The target is a YlbF family regulator from Bacillota, possibly a single domain of the full protein.

Target sequence: MKDVFEKTRELGQALLESEAYQNMKAAEEKAYRNAEAADAMGKYLELRNDIQDMLASDNPDSAALKSMSDELDSLQEKLNMIEDVAAMTEARSAFSNLIAQVNQVLQFMISGKITDDEPSGCGGGCSSCGGGCRHVH

The starting design is a helical minibinder of 82 residues: SSSRRRRRRLSRRAAFVLFTALELLEDSLASSPSLAPLIIFINIRMPSDLPKEDREEILRQVRRLAKEFGDPDVDEVFREFQ

Structure prediction before any mutation:
């Protein structure tokens, strides 16, 4: 148990030192220094939190949820038009892809096979399989 | 803002940390839910300069999102990296 945790921490540290992680953090810091981006992210976060609070309530209002979801989509679009945010999103996607590749390696090592529910980090074999063969992007 | 007593107050930096953490969590947990403890560990940096209240609010919202993806043992992960 302790040895598995130690190795997991070492893997986590290697991911934190990866170029993909460093690129993501650099892009995040650049976006944070952009006042327009930081304001829009704050508004997005507030609305997302409000949606989650309503979903957790006893009697969610479906019309309000739809209205809030539409507003959230509008905020997302505004964020995507900000260059520093778009760069951050692209860098986040690259790091998330690295995590997915790590997952595939671990699944292969544990099971002795590549999992059949994902596109294997999937360069090309994924033709929209219903059984979980989805491309990672 | 500091003038709003009834809202959960996050510093500007803590709000940014939360935003980026939630975005990466959602992307990664949707595709790799079995790695949730590792994704959470990587995703929530241990920013030692954030106030305790801000770190606690970040953890609360991360836990809320994690419940949507199978309720991984977030407390165990955070205890390991502080």
């Amino acid at each position: 148990m302790k040895d598995v945790f130690e190795k997991t921490r070492e893997l986590g540290q290697a991911l934190l030192e990866s170029e993909a992680y460093q690129n993501m953090k650099a892009a995040e810091e650049k976006a944070y220094r952009n006042a327009e981006a930081a304001d829009a992210m704050g508004k997005y976060l507030e609305l997302r939190n409000d949606i989650q609070d309503m979903l957790a309530s006893d009697n969610p209002d479906s019309a309000a949820l739809k209205s809030m979801s539409d507003e959230l989509d509008s905020l997302q679009e505004k964020l995507n038009m900000i260059e520093d945010v778009a760069a951050m999103t692209e860098a986040r996607s690259a790091f998330s892809n690295l995590i997915a590749q790590v997952n595939q390696v671990l699944q292969f090592m544990i099971s002795g096979k590549i999992t059949d529910d994902e596109p294997s980090g999937c360069g090309g074999g994924c033709s929209s399989c219903g059984g979980g063969c989805r491309h990672v992007h | 803002s500091s003038s709003r007593r009834r809202r959960r107050r996050l510093s500007r930096r803590a709000a940014f940390v939360l935003f980026t953490a939630l975005e990466l969590l959602e992307d990664s947990l949707a595709s790799s839910p079995s790695l949730a403890p590792l994704i959470i560990f990587i995703n929530i940096r241990m920013p030692s300069d954030l106030p305790k209240e801000d770190r606690e609010e970040i953890l609360r919202q991360v836990r809320r999102l994690a419940k949507e993806f199978g309720d991984p043992d977030v407390d165990e992960v955070f205890r390991e990296f502080q």

The site lies across several target helices. Binder helix 2 runs past the target's Tyr32, Met41, Tyr44 and Leu45 and the charged Glu28, Arg48 and Arg92. Helix 3 meets a hydrophobic patch around the target's Leu11, Leu15 and Phe95, and helix 4 reaches its Gln52. All structures and outcomes here come from computation, with no affinity measured. Every change is made in the binder, and each variant is compared with the working design, the best one up to that point.

## Variant 1: Thr20Asn

Binder Thr20, in helix 2, rests against target Glu28. With Thr20Asn, engagement with the target is predicted to improve, and this becomes the working design. Asn20 still touches Glu28, and it also packs on target Met88 and hydrogen-bonds to Arg92. Its amide probably reaches a partner that threonine cannot.

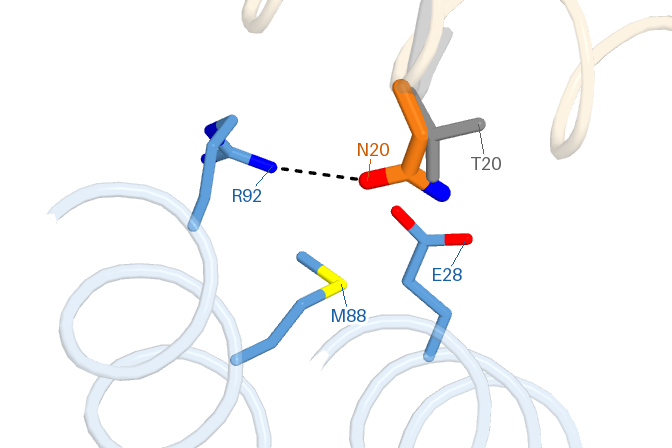
Thr20Asn with target Glu28, Met88 and Arg92, showing the old side chain in gray, the new one in orange and target residues in blue. Here and below, any dashes link polar atoms that lie close in one sampled model; the text goes by what most predictions agree on, which may be fewer bonds.

## Variant 2: Arg13Glu

Binder Arg13, in helix 2, forms a salt bridge with target Glu29 and packs on Tyr32. The Arg13Glu variant is modelled to engage the target less strongly than the working design and is dropped. Glu13 only grazes Tyr32 and loses the salt bridge, which probably costs it in this setting.

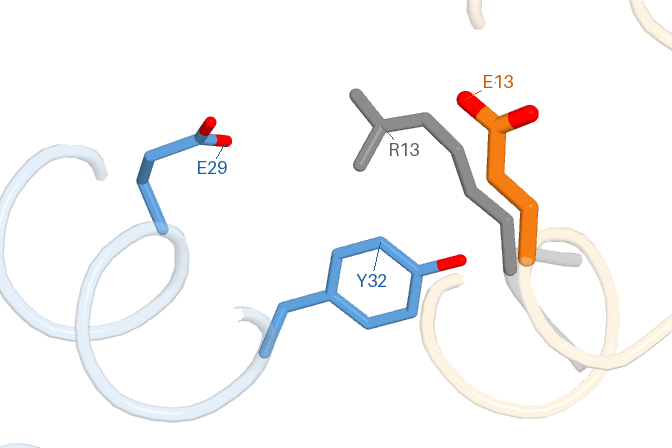
Arg13Glu beside target Glu29 and Tyr32.

## Variant 3: Leu38Trp, Gln61Thr, Glu76Asp

Binder Leu38, in helix 3, packs on target Leu11 and Leu15. Gln61, in helix 4, hydrogen-bonds to target Asn49, while Glu76, in helix 5, has no lasting contact. The predicted effect of changing all three is weaker binding, so none is kept. No new side chain holds a target contact. Tryptophan may be too bulky for the leucine patch, though the lost hydrogen bond could also matter.

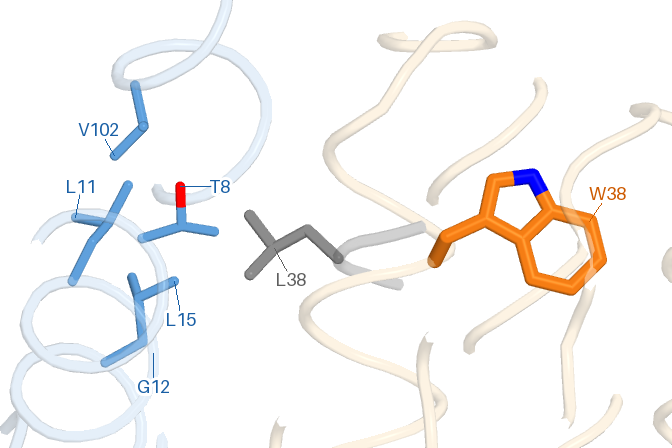
Leu38Trp with target Thr8, Leu11, Gly12, Leu15 and Val102.

## Variant 4: Arg5Met, Leu24Ala, Leu38Ile

Binder Arg5, in helix 1, has no steady partner. Leu24, in helix 2, sits against target Met24, Arg92 and Phe95, and Leu38 against Leu11 and Leu15. If the binder takes on these changes, its engagement is expected to be greatly impaired, and they are discarded. Ala24 retains only Arg92, Ile38 just brushes target Thr8 and Leu11, and Met5 stays unengaged. Thinner hydrophobic packing at both sites is the likely cause.

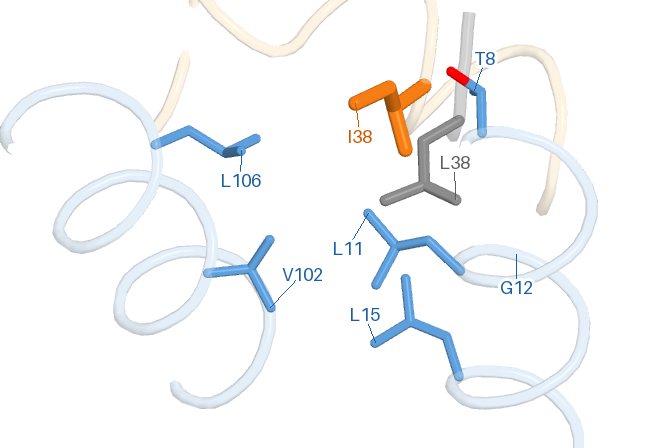
Leu38Ile among target Thr8, Leu11, Leu15, Val102 and Leu106.

## Variant 5: Phe16Tyr, Arg45Glu, Arg64Met

Binder Phe16, in helix 2, packs on target Glu28, Tyr32 and Met41. Loop residue Arg45 touches target Leu16, and Arg64, in helix 4, hydrogen-bonds to Gln52. This variant is computed to engage less strongly than the working design and is set aside. Tyr16 keeps its packing and adds a hydrogen bond to the Glu28 backbone, but Glu45 and Met64 let go of the target. Those losses may outweigh the gain.

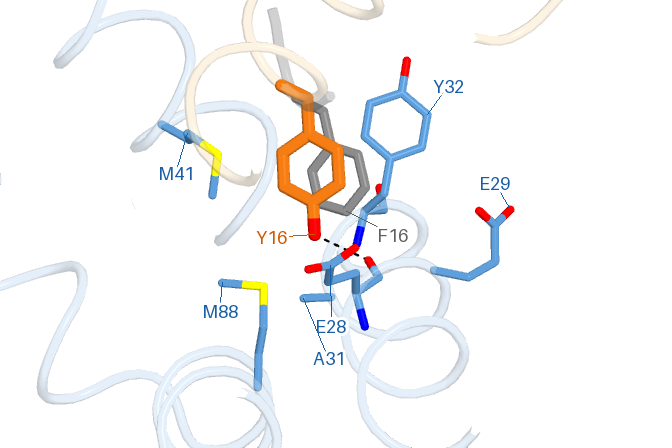
Phe16Tyr with target Glu28, Ala31, Tyr32 and Met41.

## Variant 6: Leu24His

Binder Leu24 fills the space between target Met24, Arg92 and Phe95. Leu24His is predicted to weaken binding, so leucine stays. His24 still meets Arg92 and Phe95 but loses Met24. A flat, polar ring seems to suit this largely hydrophobic spot less well than a branched aliphatic chain.

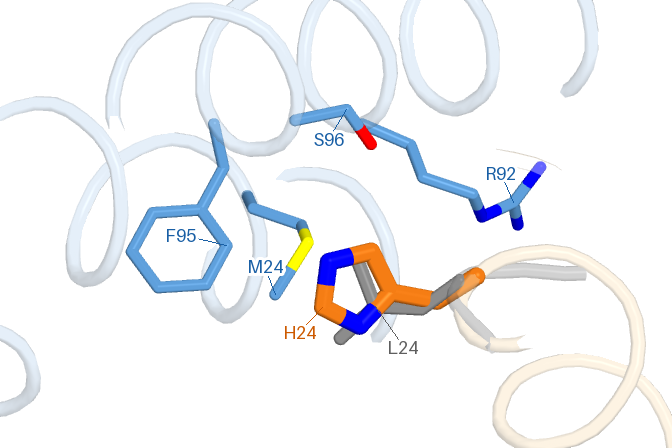
Leu24His with target Met24, Arg92, Phe95 and Ser96.

## Variant 7: Asn43Val

Binder Asn43, in helix 3, makes no steady contact with the target. With Asn43Val, engagement is expected to be enhanced, and the change joins the working design. Val43 also stays clear of the target, so contacts do not explain the gain. An effect on the binder's own fold is possible.

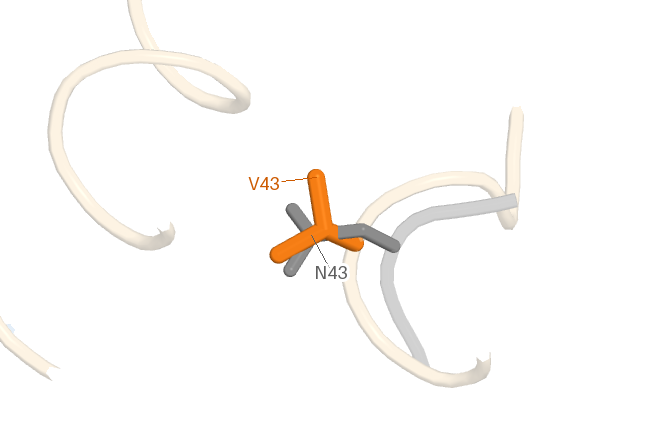
Asn43Val, with no target residue near enough to draw.

## Variant 8: Glu76Ile

Binder Glu76, in helix 5, has no regular partner on the target. The Glu76Ile variant is modelled to engage far less strongly than the working design and is rejected. It yields no reliable pose, so its contacts cannot be read. Replacing a charge with a hydrophobic, beta-branched side chain might disturb the binder itself.

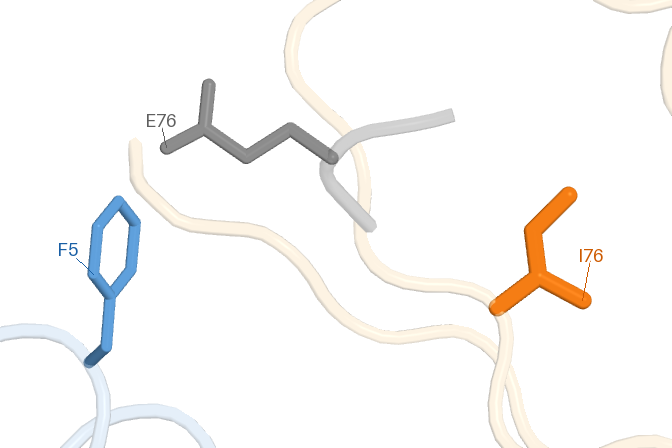
Glu76Ile laid onto the earlier design's pose, with target Phe5.

## Variant 9: Phe19Tyr

Binder Phe19, in helix 2, packs on target Met41, Tyr44 and Leu79. Phe19Tyr leaves predicted binding about as it is, and the working design keeps phenylalanine. Tyr19 has the same partners, which suggests that the ring does the work and the hydroxyl is merely tolerated.

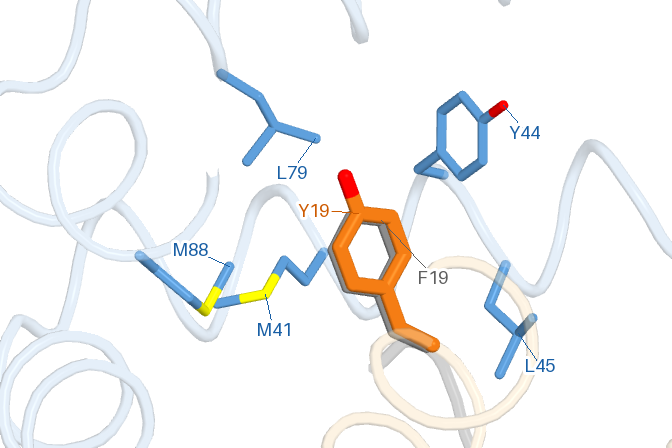
Phe19Tyr with target Met41, Tyr44, Leu45, Leu79 and Met88.

## Variant 10: Leu10Trp, Asn20Lys, Glu23Trp

Binder Leu10, in a loop, grazes target Leu45. Asn20 contacts target Glu28, Met88 and Arg92, and Glu23, in helix 2, forms salt bridges with Arg48 and Arg92. With these changes, predicted engagement is severely impaired, and none is adopted.

Trp10 finds no partner, Lys20 pairs with Glu28 but gives up Arg92 and Met88, and Trp23 lies against target Tyr44, Gln76, Leu79 and Asn80. The binder shifts, pulling its Leu24 off target Met24 and its Leu38 off Leu11 and Leu15. The new contacts apparently cannot replace that packing.

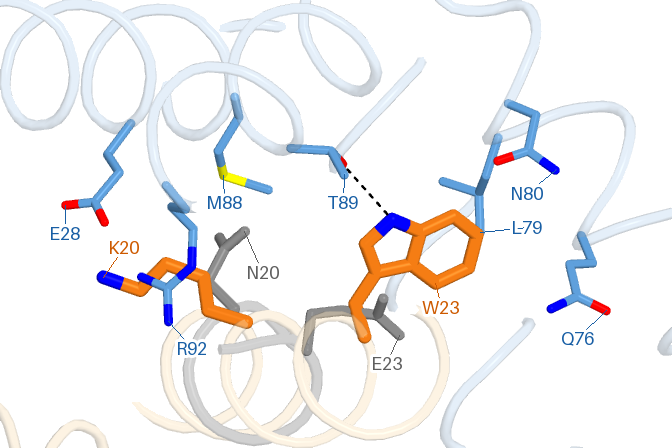
Glu23Trp and Asn20Lys with target Glu28, Gln76, Leu79, Asn80 and Arg92.

## Variant 11: Leu18Phe

Binder Leu18, in helix 2, rests on target Leu45. The Leu18Phe variant is computed to engage less strongly than the working design and is not retained. Phe18 touches the same residue, while binder Gln61 loses its hydrogen bond to target Asn49. The larger ring may nudge helix 4 without adding useful packing.

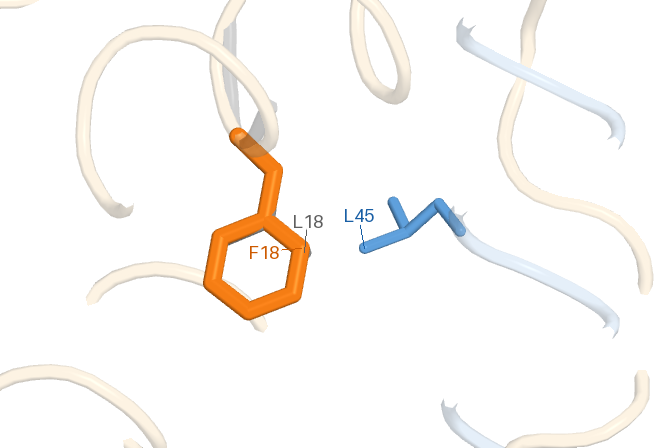
Leu18Phe against target Leu45.

## Variant 12: Asp27Thr, Ser34Thr, Leu38Ala

Binder Asp27, in helix 2, lightly touches target Arg92 and Ser96. Loop residue Ser34 hydrogen-bonds to target Asn103, and Leu38 packs on Leu11 and Leu15. Together the changes are predicted to weaken binding greatly, and all are dropped. Thr27 packs on Ser96, but Thr34 loses the hydrogen bond, Ala38 loses contact and the binder moves on the target. Removing the leucine anchor plausibly contributes, though it is not tested alone.

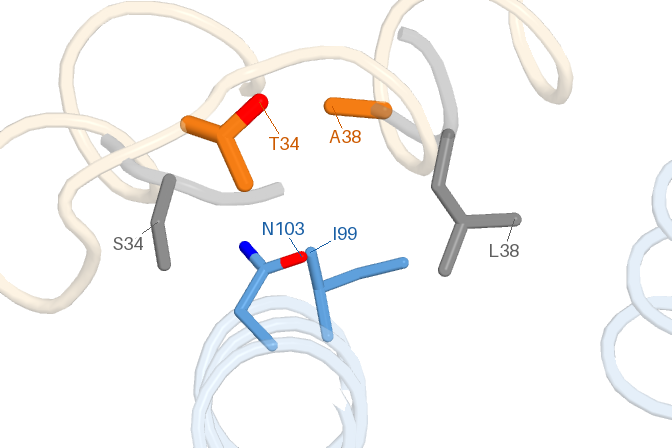
Leu38Ala and Ser34Thr with target Ile99 and Asn103, the old binder laid onto the new pose.

## Variant 13: Ala15Leu, Leu24Tyr, Arg64Lys

Binder Ala15, in helix 2, skims target Leu45. Leu24 contacts target Met24, Arg92 and Phe95, and Arg64 packs on Gln52. If the binder takes on this set, its engagement is expected to fall sharply, so the working design stands. Leu15 gains packing on target Gly42 and Leu45, but Tyr24 keeps only Arg92 and Lys64 scarcely reaches Gln52. Like alanine and histidine, tyrosine at 24 misses Met24, suggesting that leucine's shape matters.

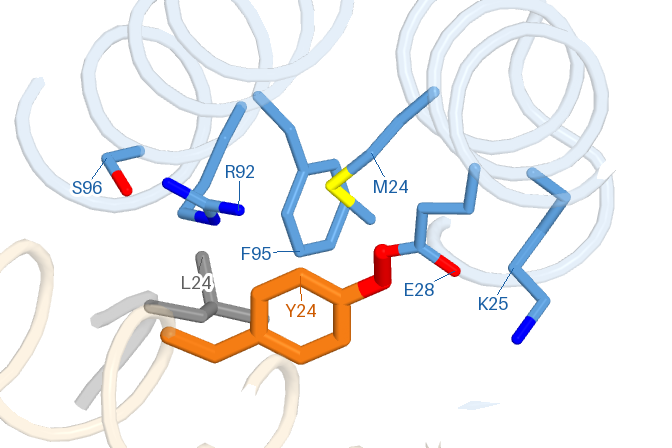
Leu24Tyr with target Met24, Glu28, Arg92 and Phe95.

## Variant 14: Glu23Ala, Arg45Gln, Glu68Arg

Binder Glu23 forms salt bridges with target Arg48 and Arg92. Arg45 packs on target Leu16, and Glu68, in helix 4, grazes Gln52. This variant is modelled to engage more strongly and becomes the working design.

Ala23 gives up the salt bridges yet still packs on Arg92, Gln45 keeps Leu16, and Arg68 has no steady contact. Binder Phe16 leaves target Glu28 and gains Ala31 and Ala37. A smaller residue at 23 may let helix 2 settle differently, but no single change can be credited.

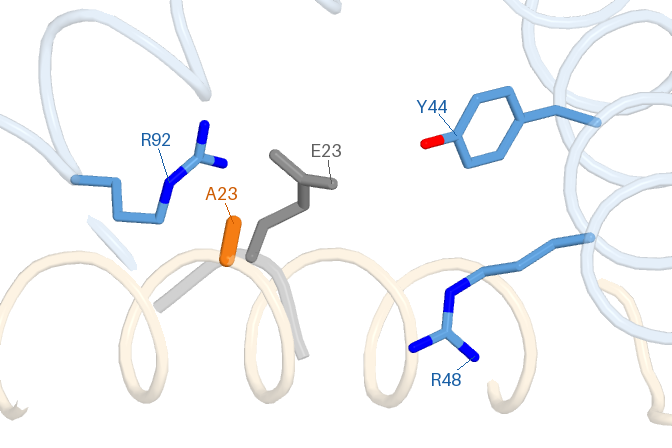
Glu23Ala with target Tyr44, Arg48 and Arg92.

## Variant 15: Ser28His

Binder Ser28, in helix 2, packs on target Ile99. The predicted effect of Ser28His is much weaker binding, so serine stays. His28 keeps Ile99 and hydrogen-bonds to target Ser96, but farther along the helix, binder Arg12 loses target Ala38 and Phe16 loses Ala37 and Ala38. The ring may act as a wedge that displaces the helix.

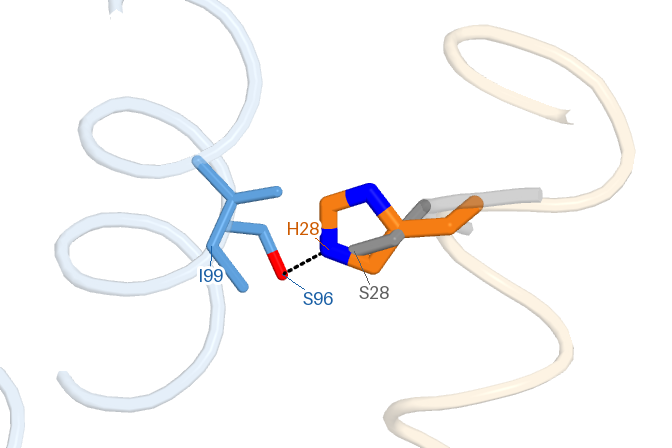
Ser28His with target Ser96 and Ile99.

## Variant 16: Arg12Val, Arg13Glu, Asp71Val

Binder Arg12, in helix 2, packs on target Tyr32 and Ala38. Arg13 touches Tyr32 and pairs with Glu29, while loop residue Asp71 has no steady contact. With these changes, engagement is expected to be enhanced, and all three are carried forward.

Val12 keeps both partners, Glu13 keeps Tyr32 without the salt bridge, and Val71 stays off the target. Elsewhere, binder Leu38, Phe41 and Glu80 gain target Thr8, Arg9 and Phe5, respectively. Arg13Glu alone was unfavorable in an earlier design, so its effect may depend on its surroundings, or the other changes may outweigh it.

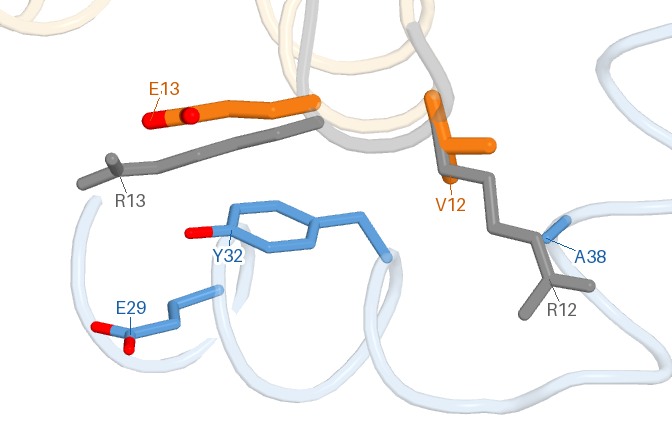
Arg12Val and Arg13Glu with target Glu29, Tyr32 and Ala38.

## Variant 17: Asn20Asp, Leu35Glu, Arg64Lys

Binder Asn20 now hydrogen-bonds to target Glu28 and Arg92 and packs on Met88. Loop residue Leu35 rests on target Asn103, and Arg64 hydrogen-bonds to Gln52, close to the like charge of Arg48. This variant is computed to engage less strongly than the working design and is discarded.

Asp20 forms a salt bridge with Arg92 but brings a negative charge near Glu28. Glu35 packs on target Ala100 and Asn103, Lys64 hardly touches Gln52, and binder Asp27 loses its salt bridge to Arg92. A neutral amide probably fits better between opposite charges, although the other changes may share the cost.

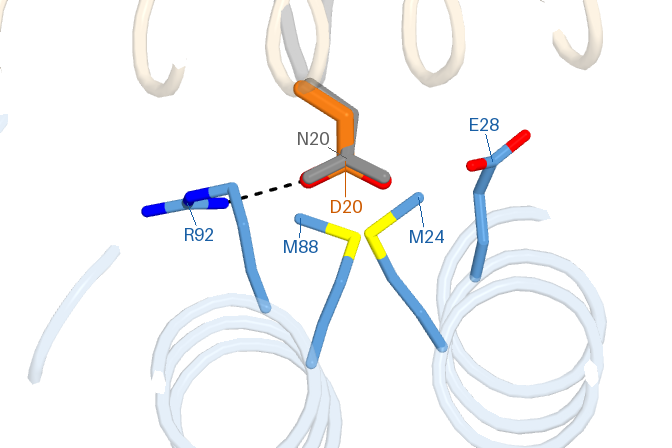
Asn20Asp with target Met24, Glu28, Met88 and Arg92.

## Variant 18: Arg60Ala

Binder Arg60, in helix 4, holds no steady contact with the target. Arg60Ala leaves predicted binding essentially unchanged and is not adopted. Ala60 makes no contact either, consistent with a position outside the interface.

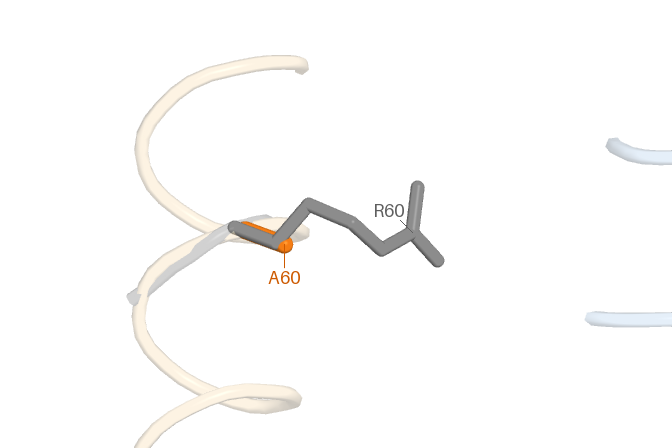
Arg60Ala, with no target residue close enough to show.

## The resulting design

The best design overall is variant 16: SSSRRRRRRLSVEAAFVLFNALALLEDSLASSPSLAPLIIFIVIQMPSDLPKEDREEILRQVRRLAKRFGVPDVDEVFREFQ

It carries Arg12Val, Arg13Glu, Thr20Asn, Glu23Ala, Asn43Val, Arg45Gln, Glu68Arg and Asp71Val. It is predicted to bind far better than the starting design, with a confidently modelled interface.

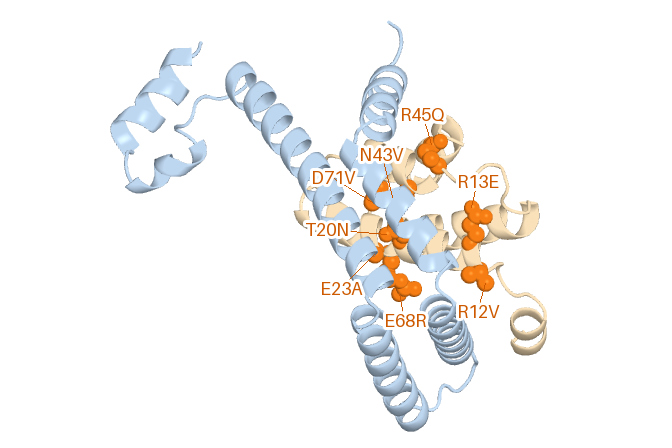
The final complex, with the target pale blue, the binder pale orange and side chains that differ from the start as orange spheres.

## What this target wants

The predictions favor well-fitted hydrophobic side chains on binder helices 2 and 3. Leu24 belongs against target Met24 and Phe95, and Leu38 against Leu11 and Leu15. Every variant replacing either fares worse, though only position 24 is tested alone. Phe16 lies near target Tyr32 and Met41, position 19 accepts phenylalanine or tyrosine against Tyr44, and leucine is preferred to phenylalanine at 18. Phe41 and Ile42, never varied, extend the packing around target Leu16.

At polar sites, the predictions favor neutral Asn20 between target Glu28 and Arg92, and a small Ser28 beside Ser96 and Ile99. The best design also keeps Ser34 on target Asn103 and Arg64 on Gln52. Salt bridges from binder positions 13 and 23 appear dispensable in the right combination.

The changes to avoid are added bulk at binder positions 18 and 28, probably tryptophan at 23 or 38 and a charge at 20, and any new contact bought at the expense of the leucine anchors. Positions without target contacts need care too, since the predictions favor valine at 43 and strongly disfavor isoleucine at 76.